A nanobody against a DUF3263 protein from Gordonia

The surface covered by this nanobody was made of helices and connecting loops on a DUF3263 domain-containing protein from Gordonia, and it mixed aromatic and aliphatic side chains with charged ones. Every structure and outcome described here was computed, and none was measured in an experiment.

Target sequence: MTVHQLRPNNERRNLPADNQTTPLDFLAQWYRHGGGSDQEIFETFGITSREYFSHILETLDDEHSDFSVATVAAIRSVARRRLWLAS

Starting nanobody, numbered sequentially along the chain: QVQLVESGGGLVQAGGSLRLSCAASGSIRRPGSNGWYRQAPGKQRDFLAVIGPNGYTPYADSVKGRFTISRDNAKNTAYLQMNSLKVEDTAVYYCAAGGYFYRALAYWGQGTQVTVSS

A model of the two together, with the target as the first chain:
Amino acid sequence: MTVHQLRPNNERRNLPADNQTTPLDFLAQWYRHGGGSDQEIFETFGITSREYFSHILETLDDEHSDFSVATVAAIRSVARRRLWLAS
Amino acid sequence: QVQLVESGGGLVQAGGSLRLSCAASGSIRRPGSNGWYRQAPGKQRDFLAVIGPNGYTPYADSVKGRFTISRDNAKNTAYLQMNSLKVEDTAVYYCAAGGYFYRALAYWGQGTQVTVSS
């Protein structure tokens, strides 16, 4: 059985840029579903959910230009709950 | 480049224990996260556990309480301690490595076979 291997990032970077999801874009897609699984976060960003949601809380107040106040509040709430669960 | 090499697989009786190792070699940037997966014949690859630089270790429900992931940063080696093994745990086990805020898993090992006999 063939082992799955990651390809060099330089070739992957030349695919349509839609594969380069930012941390905030990921959570904007997933906050209504609880913020994504530990597996999805590790596979997307190479980190655990503890590091991921800490990053979100550290950066959310600096970058949310296209989101409504209600959406930012919901994202923050998810991030806080997930960080508490990962404590 | 980083290469990951799994070892410690083998044949073990149900109820037994096995410890897998995942040694990283090559240019190591900074401590990141390590994950373990497995794939049984004819099935999709299953996520098992991940360990981050700060010690947080989420597990898949199917192995929680029986498997423990750990890491020795001095040896650049991650471990998977597997206790109370079941025939259903028979699979090829893979380790993976990511860095802090990498966009994807950067490296995978070649796998080590674990066979649990009844």

In the starting model, binder residues Ser33, Tyr37, Val50 and Leu105 gathered around target Phe42. The binder's CDR2 loop lay along target Thr48, Arg50 and Glu51, while Phe101 of CDR3 rested against target Ile47, Tyr52 and His55. Each trial altered the incumbent, the best design up to that point.

The first trial made the CDR3 swap Y102P, and predicted binding was reduced. Binder Tyr102 had only grazed target Phe45, and the variant could not be placed reliably on the target. Proline removes a backbone NH and restricts the chain, so the cost may have lain in the shape of the loop.

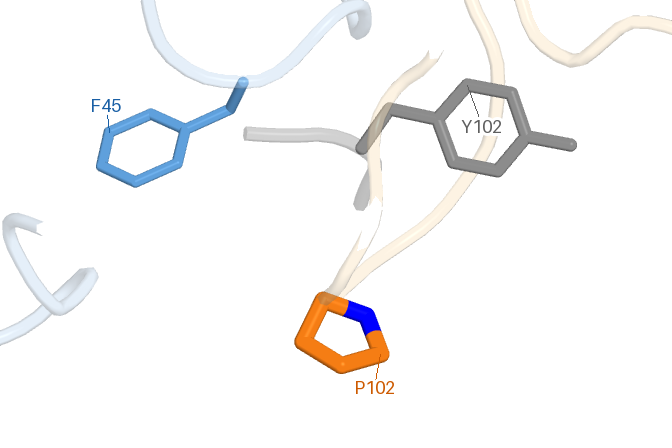
Y102P overlaid on the incumbent's pose beside target Phe45, with the old side chain gray, the new one orange and the target blue. These views use one predicted model apiece and draw its polar contacts as dashes; only those that persist from model to model count as bonds in the text.

In the variant with Y102I, R103L and Y107D, the modelled bond with the target was far weaker than in the incumbent. Within CDR3, Tyr102 had brushed target Phe45, Arg103 had brushed target Gln20, Thr44 and Phe45, and Tyr107 had no lasting contact. No dependable pose emerged, and these faint contacts did not explain so large a loss.

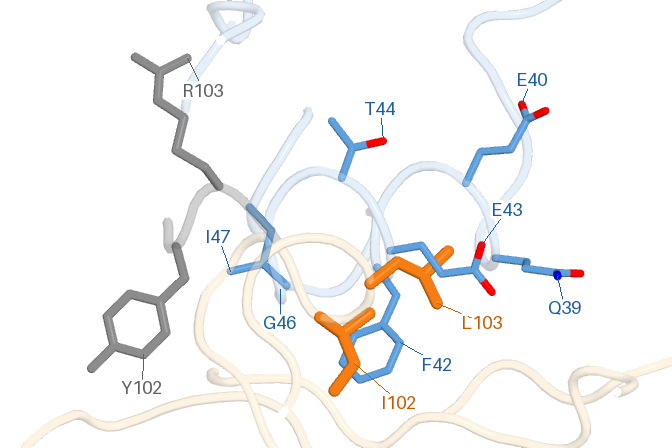
R103L and Y102I overlaid on the incumbent's pose, with target Phe42, Glu43 and Thr44.

Relative to the incumbent, G98K weakened the predicted association. Gly98 of CDR3 had lain lightly against target Phe42 and Gly46, and the lysine variant's position was uncertain. A long, charged side chain may have been hard to accommodate in the starting sequence.

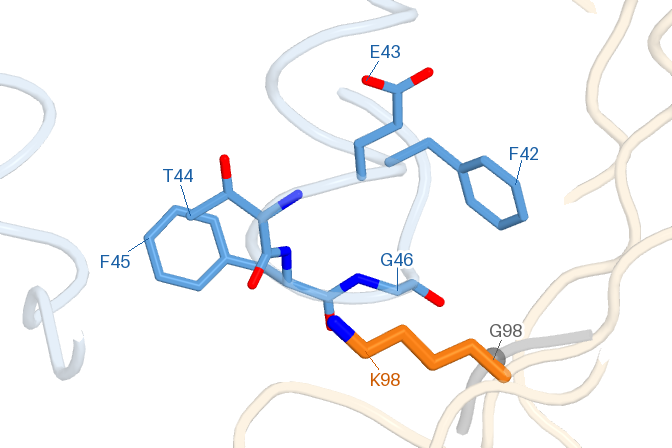
G98K overlaid on the incumbent's pose, with target Phe42 through Gly46.

Computed binding after Y56F was worse than that of the incumbent. Tyr56 of CDR2 had rested on target Thr48, Arg50 and Ala86. The swap removed only a hydroxyl, suggesting that a wholly nonpolar ring suited this partly polar patch less well, although there was no trustworthy pose to confirm it.

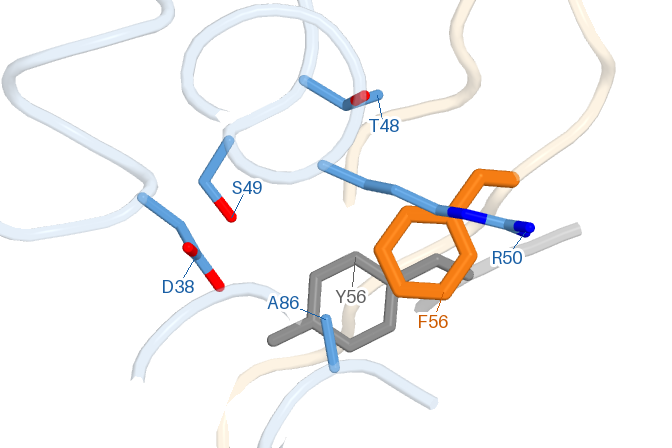
Y56F with target Thr48, Arg50 and Ala86.

The G35P mutant was expected to bind far less avidly than the incumbent. Gly35, at the end of CDR1, had just reached target Phe42, and the mutant found no settled position. Proline may have crowded that ring or distorted the binder's own strand.

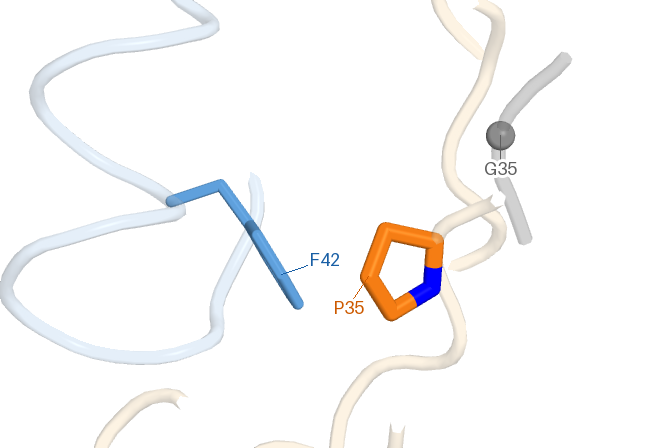
G35P with target Phe42.

With S33K, Y56G and F101L in the binder, predicted binding went down sharply. Ser33 of CDR1 had touched target Phe42 and hydrogen-bonded to the backbone of target Gly46, while binder Tyr56 and Phe101 had supplied aromatic packing from the other two loops. All three loops changed together and the new complex was ill defined, so no single swap could be blamed.

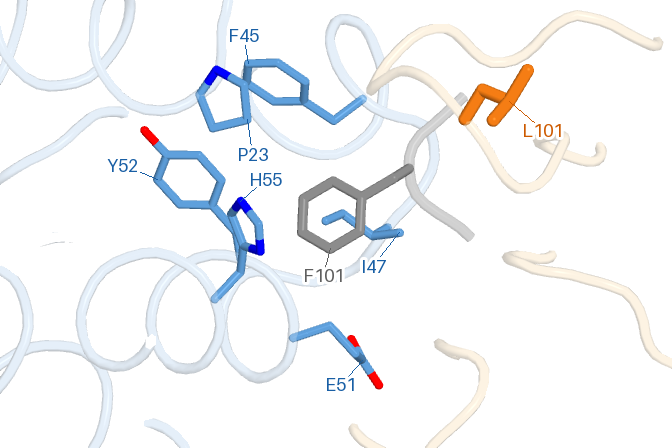
F101L overlaid on the incumbent's pose, with target Ile47, Tyr52 and His55.

Modelled binding after V50L was greatly reduced. Val50 of CDR2 had fitted against target Phe42 and Thr48, whereas the leucine variant had no reliable placement. Leucine is also hydrophobic but is longer and branches farther out, so the site probably depended on shape as well as on nonpolar character.

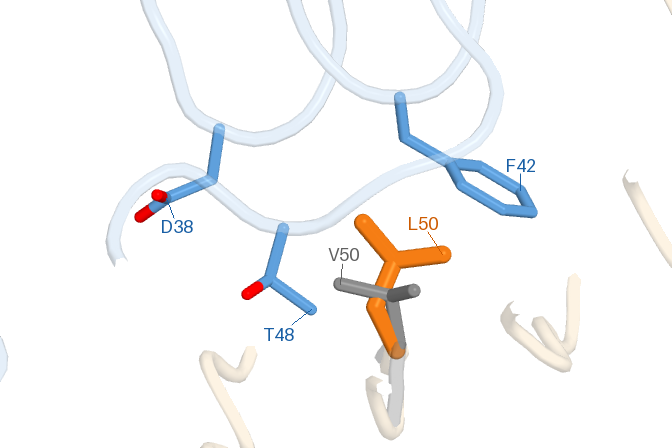
V50L overlaid on the incumbent's pose, with target Asp38, Phe42 and Thr48.

In the variant with G35T, G99R and Y102H, the predicted bond was far weaker than in the incumbent. Binder Gly35 had skimmed target Phe42, binder Gly99 had skimmed target Phe45, Gly46 and Ile47, and binder Tyr102 had just met target Phe45. Adding side chains at two glycines may have prevented a close approach, but the new contacts could not be established.

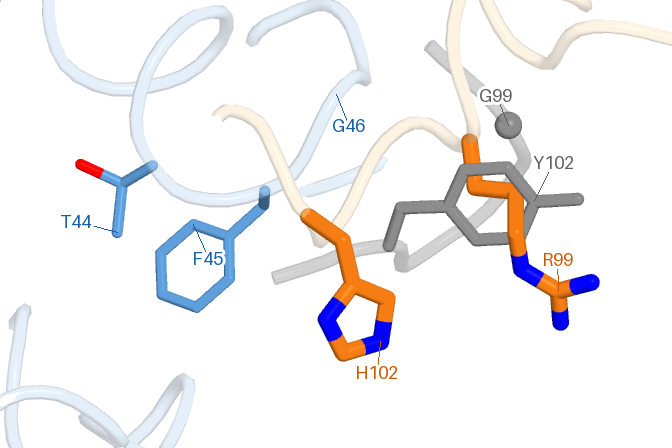
Y102H and G99R overlaid on the incumbent's pose, with target Thr44, Phe45 and Gly46.

Together, Y56Q, G99H and L105W greatly weakened the computed association. Leu105 of CDR3 had lain against target Leu6, Phe42 and Glu43. The trial added bulky rings there and at binder Gly99 while removing the ring that met target Thr48 and Arg50. Either crowding or lost packing could have been responsible, and the pose remained unresolved.

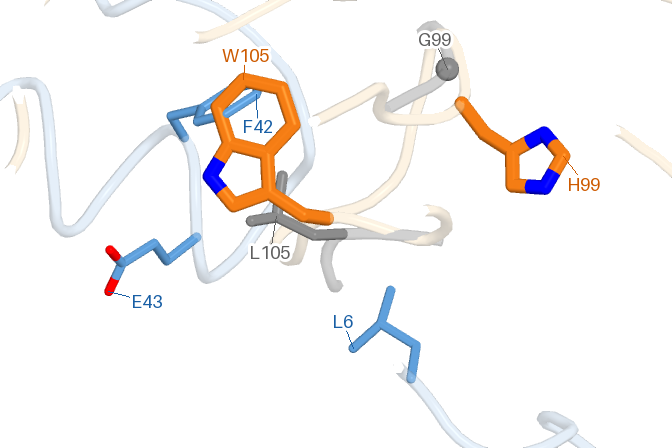
L105W and G99H overlaid on the incumbent's pose, with target Leu6, Phe42 and Glu43.

Predicted binding after A104I was far worse than that of the incumbent. Ala104 of CDR3 had made glancing contact with target Glu43 and Thr44. The variant gave no clear arrangement, but a branched hydrocarbon may have been too bulky beside these polar residues.

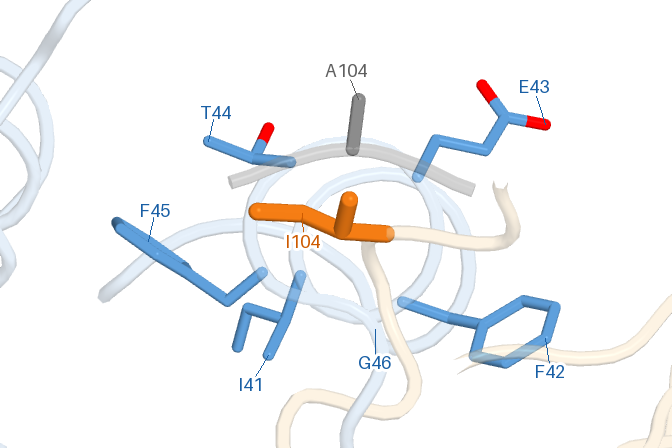
A104I overlaid on the incumbent's pose, with target Ile41 through Gly46.

The mutant carrying V50T, Y56S and A104L was expected to bind far less avidly than the incumbent. It put a hydroxyl where binder Val50 had met target Phe42, shortened the side chain facing target Thr48 and Arg50, and enlarged the one beside target Glu43 and Thr44. No credible complex was obtained, and the three effects could not be separated.

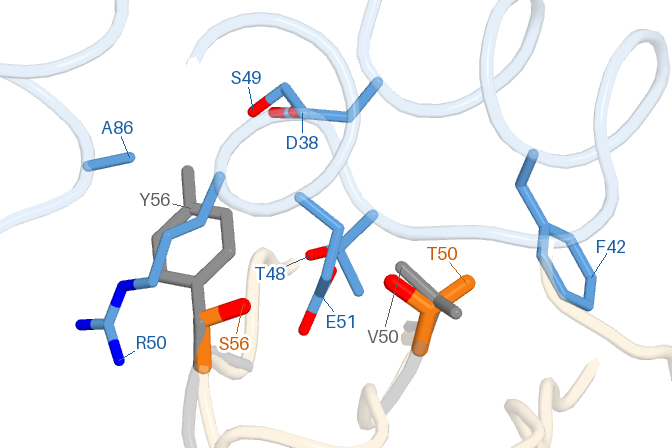
Y56S and V50T overlaid on the incumbent's pose, with target Phe42, Thr48 and Arg50.

With G52K, Y56Q and R103H, modelled binding went down steeply. Gly52 of CDR2 had lain just within reach of target Thr48 and Glu51, near the packing of binder Tyr56, and binder Arg103 had been only loosely engaged. Lysine could in principle pair with the target's glutamate, but no firm pose supported this, and the cause of the loss stayed open.

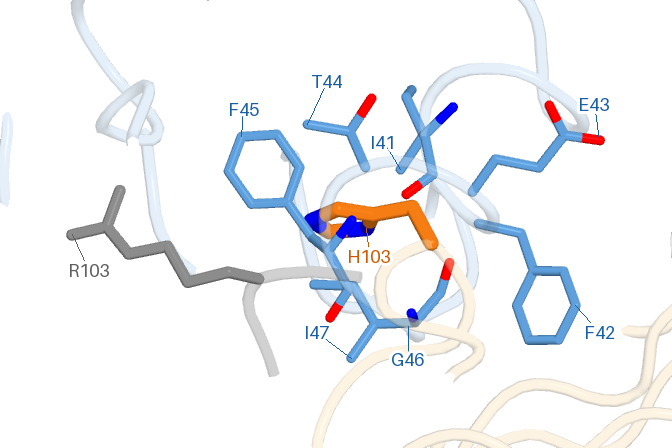
R103H overlaid on the incumbent's pose, with target Ile41 through Ile47.

Predicted binding after S33A, N54S and G98K was greatly improved, and this variant became the incumbent. The binder shifted on the target. Where its Ser33 had bonded to target Gly46 through the side chain, Ala33 did so backbone to backbone, and it lay against target Ile47 as well as Phe42. Binder Ser54 kept the backbone hydrogen bond that Asn54 had made to target Arg50 and added backbone and side-chain bonds to target Glu51. Binder Lys98 rested on target Gly46 and hydrogen-bonded to the backbone of target Glu43.

Elsewhere, binder Tyr100 gained packing against target Ile47 and binder Phe101 formed a main-chain bond with target Phe45, while binder Tyr37 lost its packing against target Glu43. G98K alone had been unfavorable, so either its effect depended on its companions or they outweighed it. The gain belonged to the set, and may have come from a better match to the target's exposed backbone.

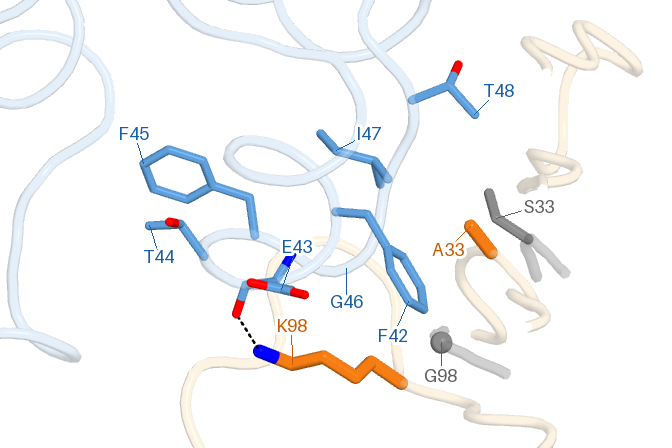
S33A and G98K with target Phe42 through Thr48.

In the Y56S variant, the computed bond was stronger than in the new incumbent, and the swap was carried forward. Binder Ser56 gave up the tyrosine's contact with target Ala86, stayed against target Thr48 and Arg50, and added a hydrogen bond to Thr48. The pose moved again, bringing binder Ser54 against target Glu51 and binder Pro58 against target Thr48. A hydroxyl on a short side chain probably let CDR2 settle closer. The phenylalanine, glycine and glutamine tried earlier had no hydroxyl, and the earlier serine had come with two other swaps in a different background.

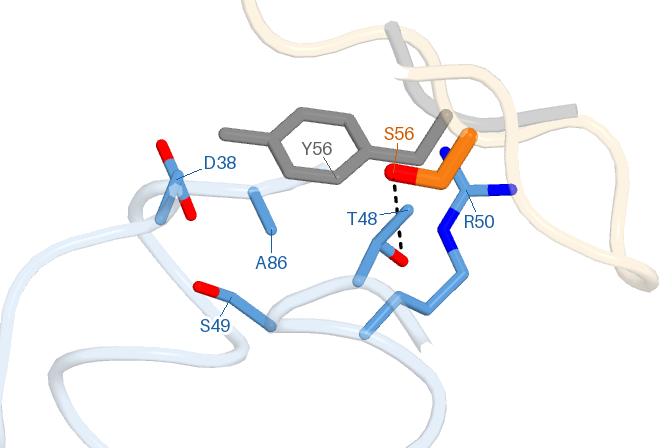
Y56S with target Thr48, Arg50 and Ala86.

Relative to that incumbent, G32Q greatly weakened the predicted association. Position 32 of CDR1 only brushed target Gly46 with either residue, but its neighbor Ala33 lost both its backbone bond to Gly46 and its packing against target Ile47. Binder Tyr102 also lost a main-chain bond that it had by then formed with target Phe45, although binder Pro53 gained contact with target Ile47. Glycine may have allowed a loop conformation on which the lost bonds depended.

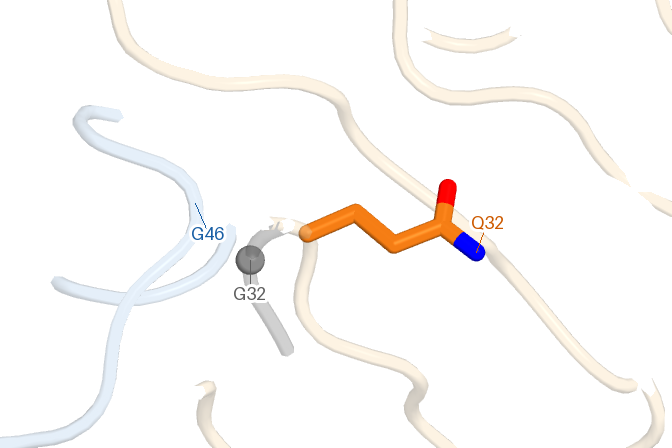
G32Q with target Gly46.

Modelled binding after S54R, A96I and F101Y was far worse than that of the incumbent. Despite its complementary charge, binder Arg54 kept only the backbone bond to target Glu51, losing the serine's side-chain bond and packing. Ile96 in CDR3 met target Phe42 as alanine had. Binder Tyr101 retained the main-chain bond to target Phe45 but lost the phenylalanine's packing against target Pro23, Phe45, Ile47 and His55, perhaps because a hydroxyl fitted that largely nonpolar site poorly.

The shifted pose gave binder Lys98 and Tyr102 some new packing, but Tyr102 lost its backbone bond, and binder Ala33 and Val50 parted from target Ile47 and Thr48 respectively. No one swap was isolated as the cause.

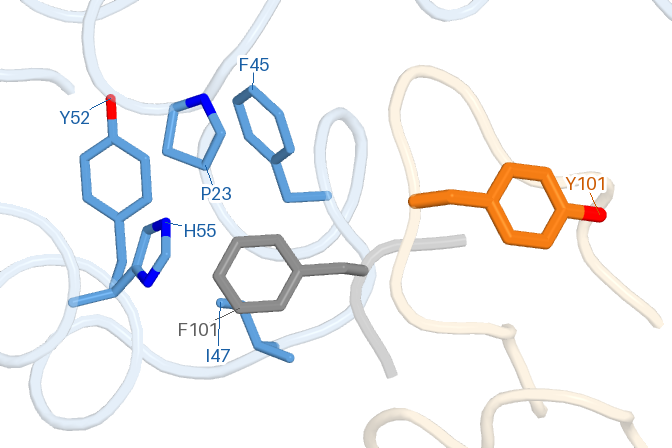
F101Y with target Pro23, Phe45, Ile47, Tyr52 and His55.

The R103L mutant was expected to bind less avidly than the incumbent. Binder Arg103, peripheral at the start, now hydrogen-bonded to the backbones of target Asp18, Thr21 and Thr44 and lay against target Asn19, Thr44 and Phe45. Leucine, in a shifted pose, offered only packing against target Gln20 and Phe45. The loss probably reflected the missing guanidinium group, which can donate hydrogen bonds to several carbonyls at once.

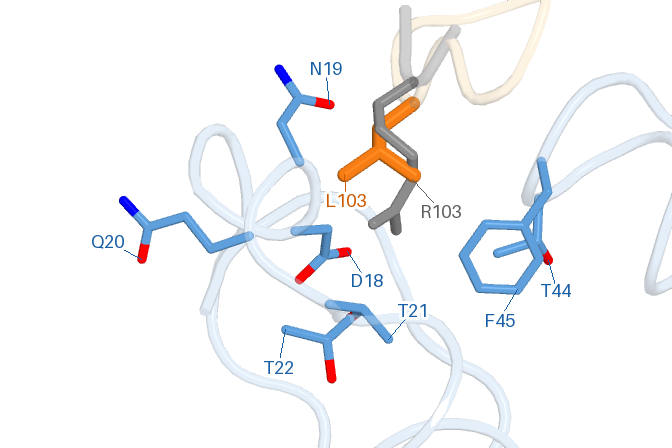
R103L with target Asp18 through Thr22, Thr44 and Phe45.

With G35V in the binder, predicted binding went down sharply. The light contact between binder Gly35 and target Phe42 gave way to a complex with no well-defined arrangement. Proline, threonine in combination, and now valine had all accompanied large losses, suggesting that there was little room for a side chain here.

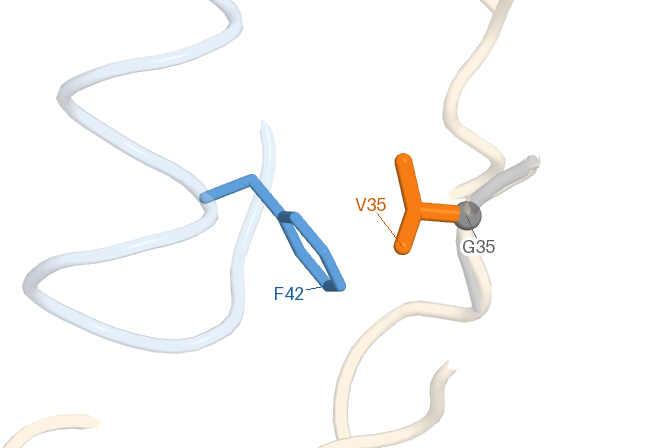
G35V overlaid on the incumbent's pose, with target Phe42.

The best design overall came from the fourteenth trial and carried S33A, N54S, Y56S and G98K. It was predicted to bind far better than the starting nanobody, and its interface was modelled with confidence.

Final sequence: QVQLVESGGGLVQAGGSLRLSCAASGSIRRPGANGWYRQAPGKQRDFLAVIGPSGSTPYADSVKGRFTISRDNAKNTAYLQMNSLKVEDTAVYYCAAKGYFYRALAYWGQGTQVTVSS

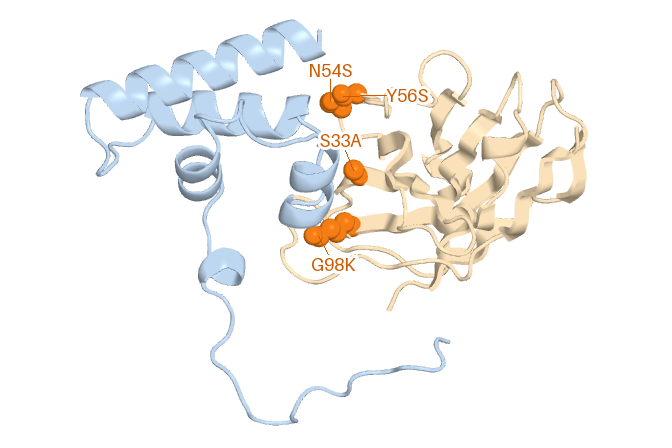
The whole final complex, with the target pale blue, the binder pale orange and the side chains that differ from the start as orange spheres.

The predictions favored a binder that surrounded target Phe42 without crowding it, using small nonpolar side chains at Ala33, Val50 and Ala96 together with the ring of Tyr37 and the long chain of Lys98. They also favored hydrogen bonds to the target's backbone, made by the main chain of binder Ala33, Phe101 and Tyr102 and by the basic side chains of binder Lys98 and Arg103. Lys98 was favored only in the company of Ala33 and Ser54. Phenylalanine at binder position 101 suited the patch around target Phe45 and Ile47, while short hydroxyl side chains at binder positions 54 and 56 suited target Glu51 and Thr48.

The changes to avoid, by the same predictions, were replacing binder Gly32 or Gly35, enlarging Val50 or Ala104, putting proline at position 102, and exchanging Arg103 for a hydrocarbon side chain. Several of these positions made very little contact with the target, yet they tolerated change poorly.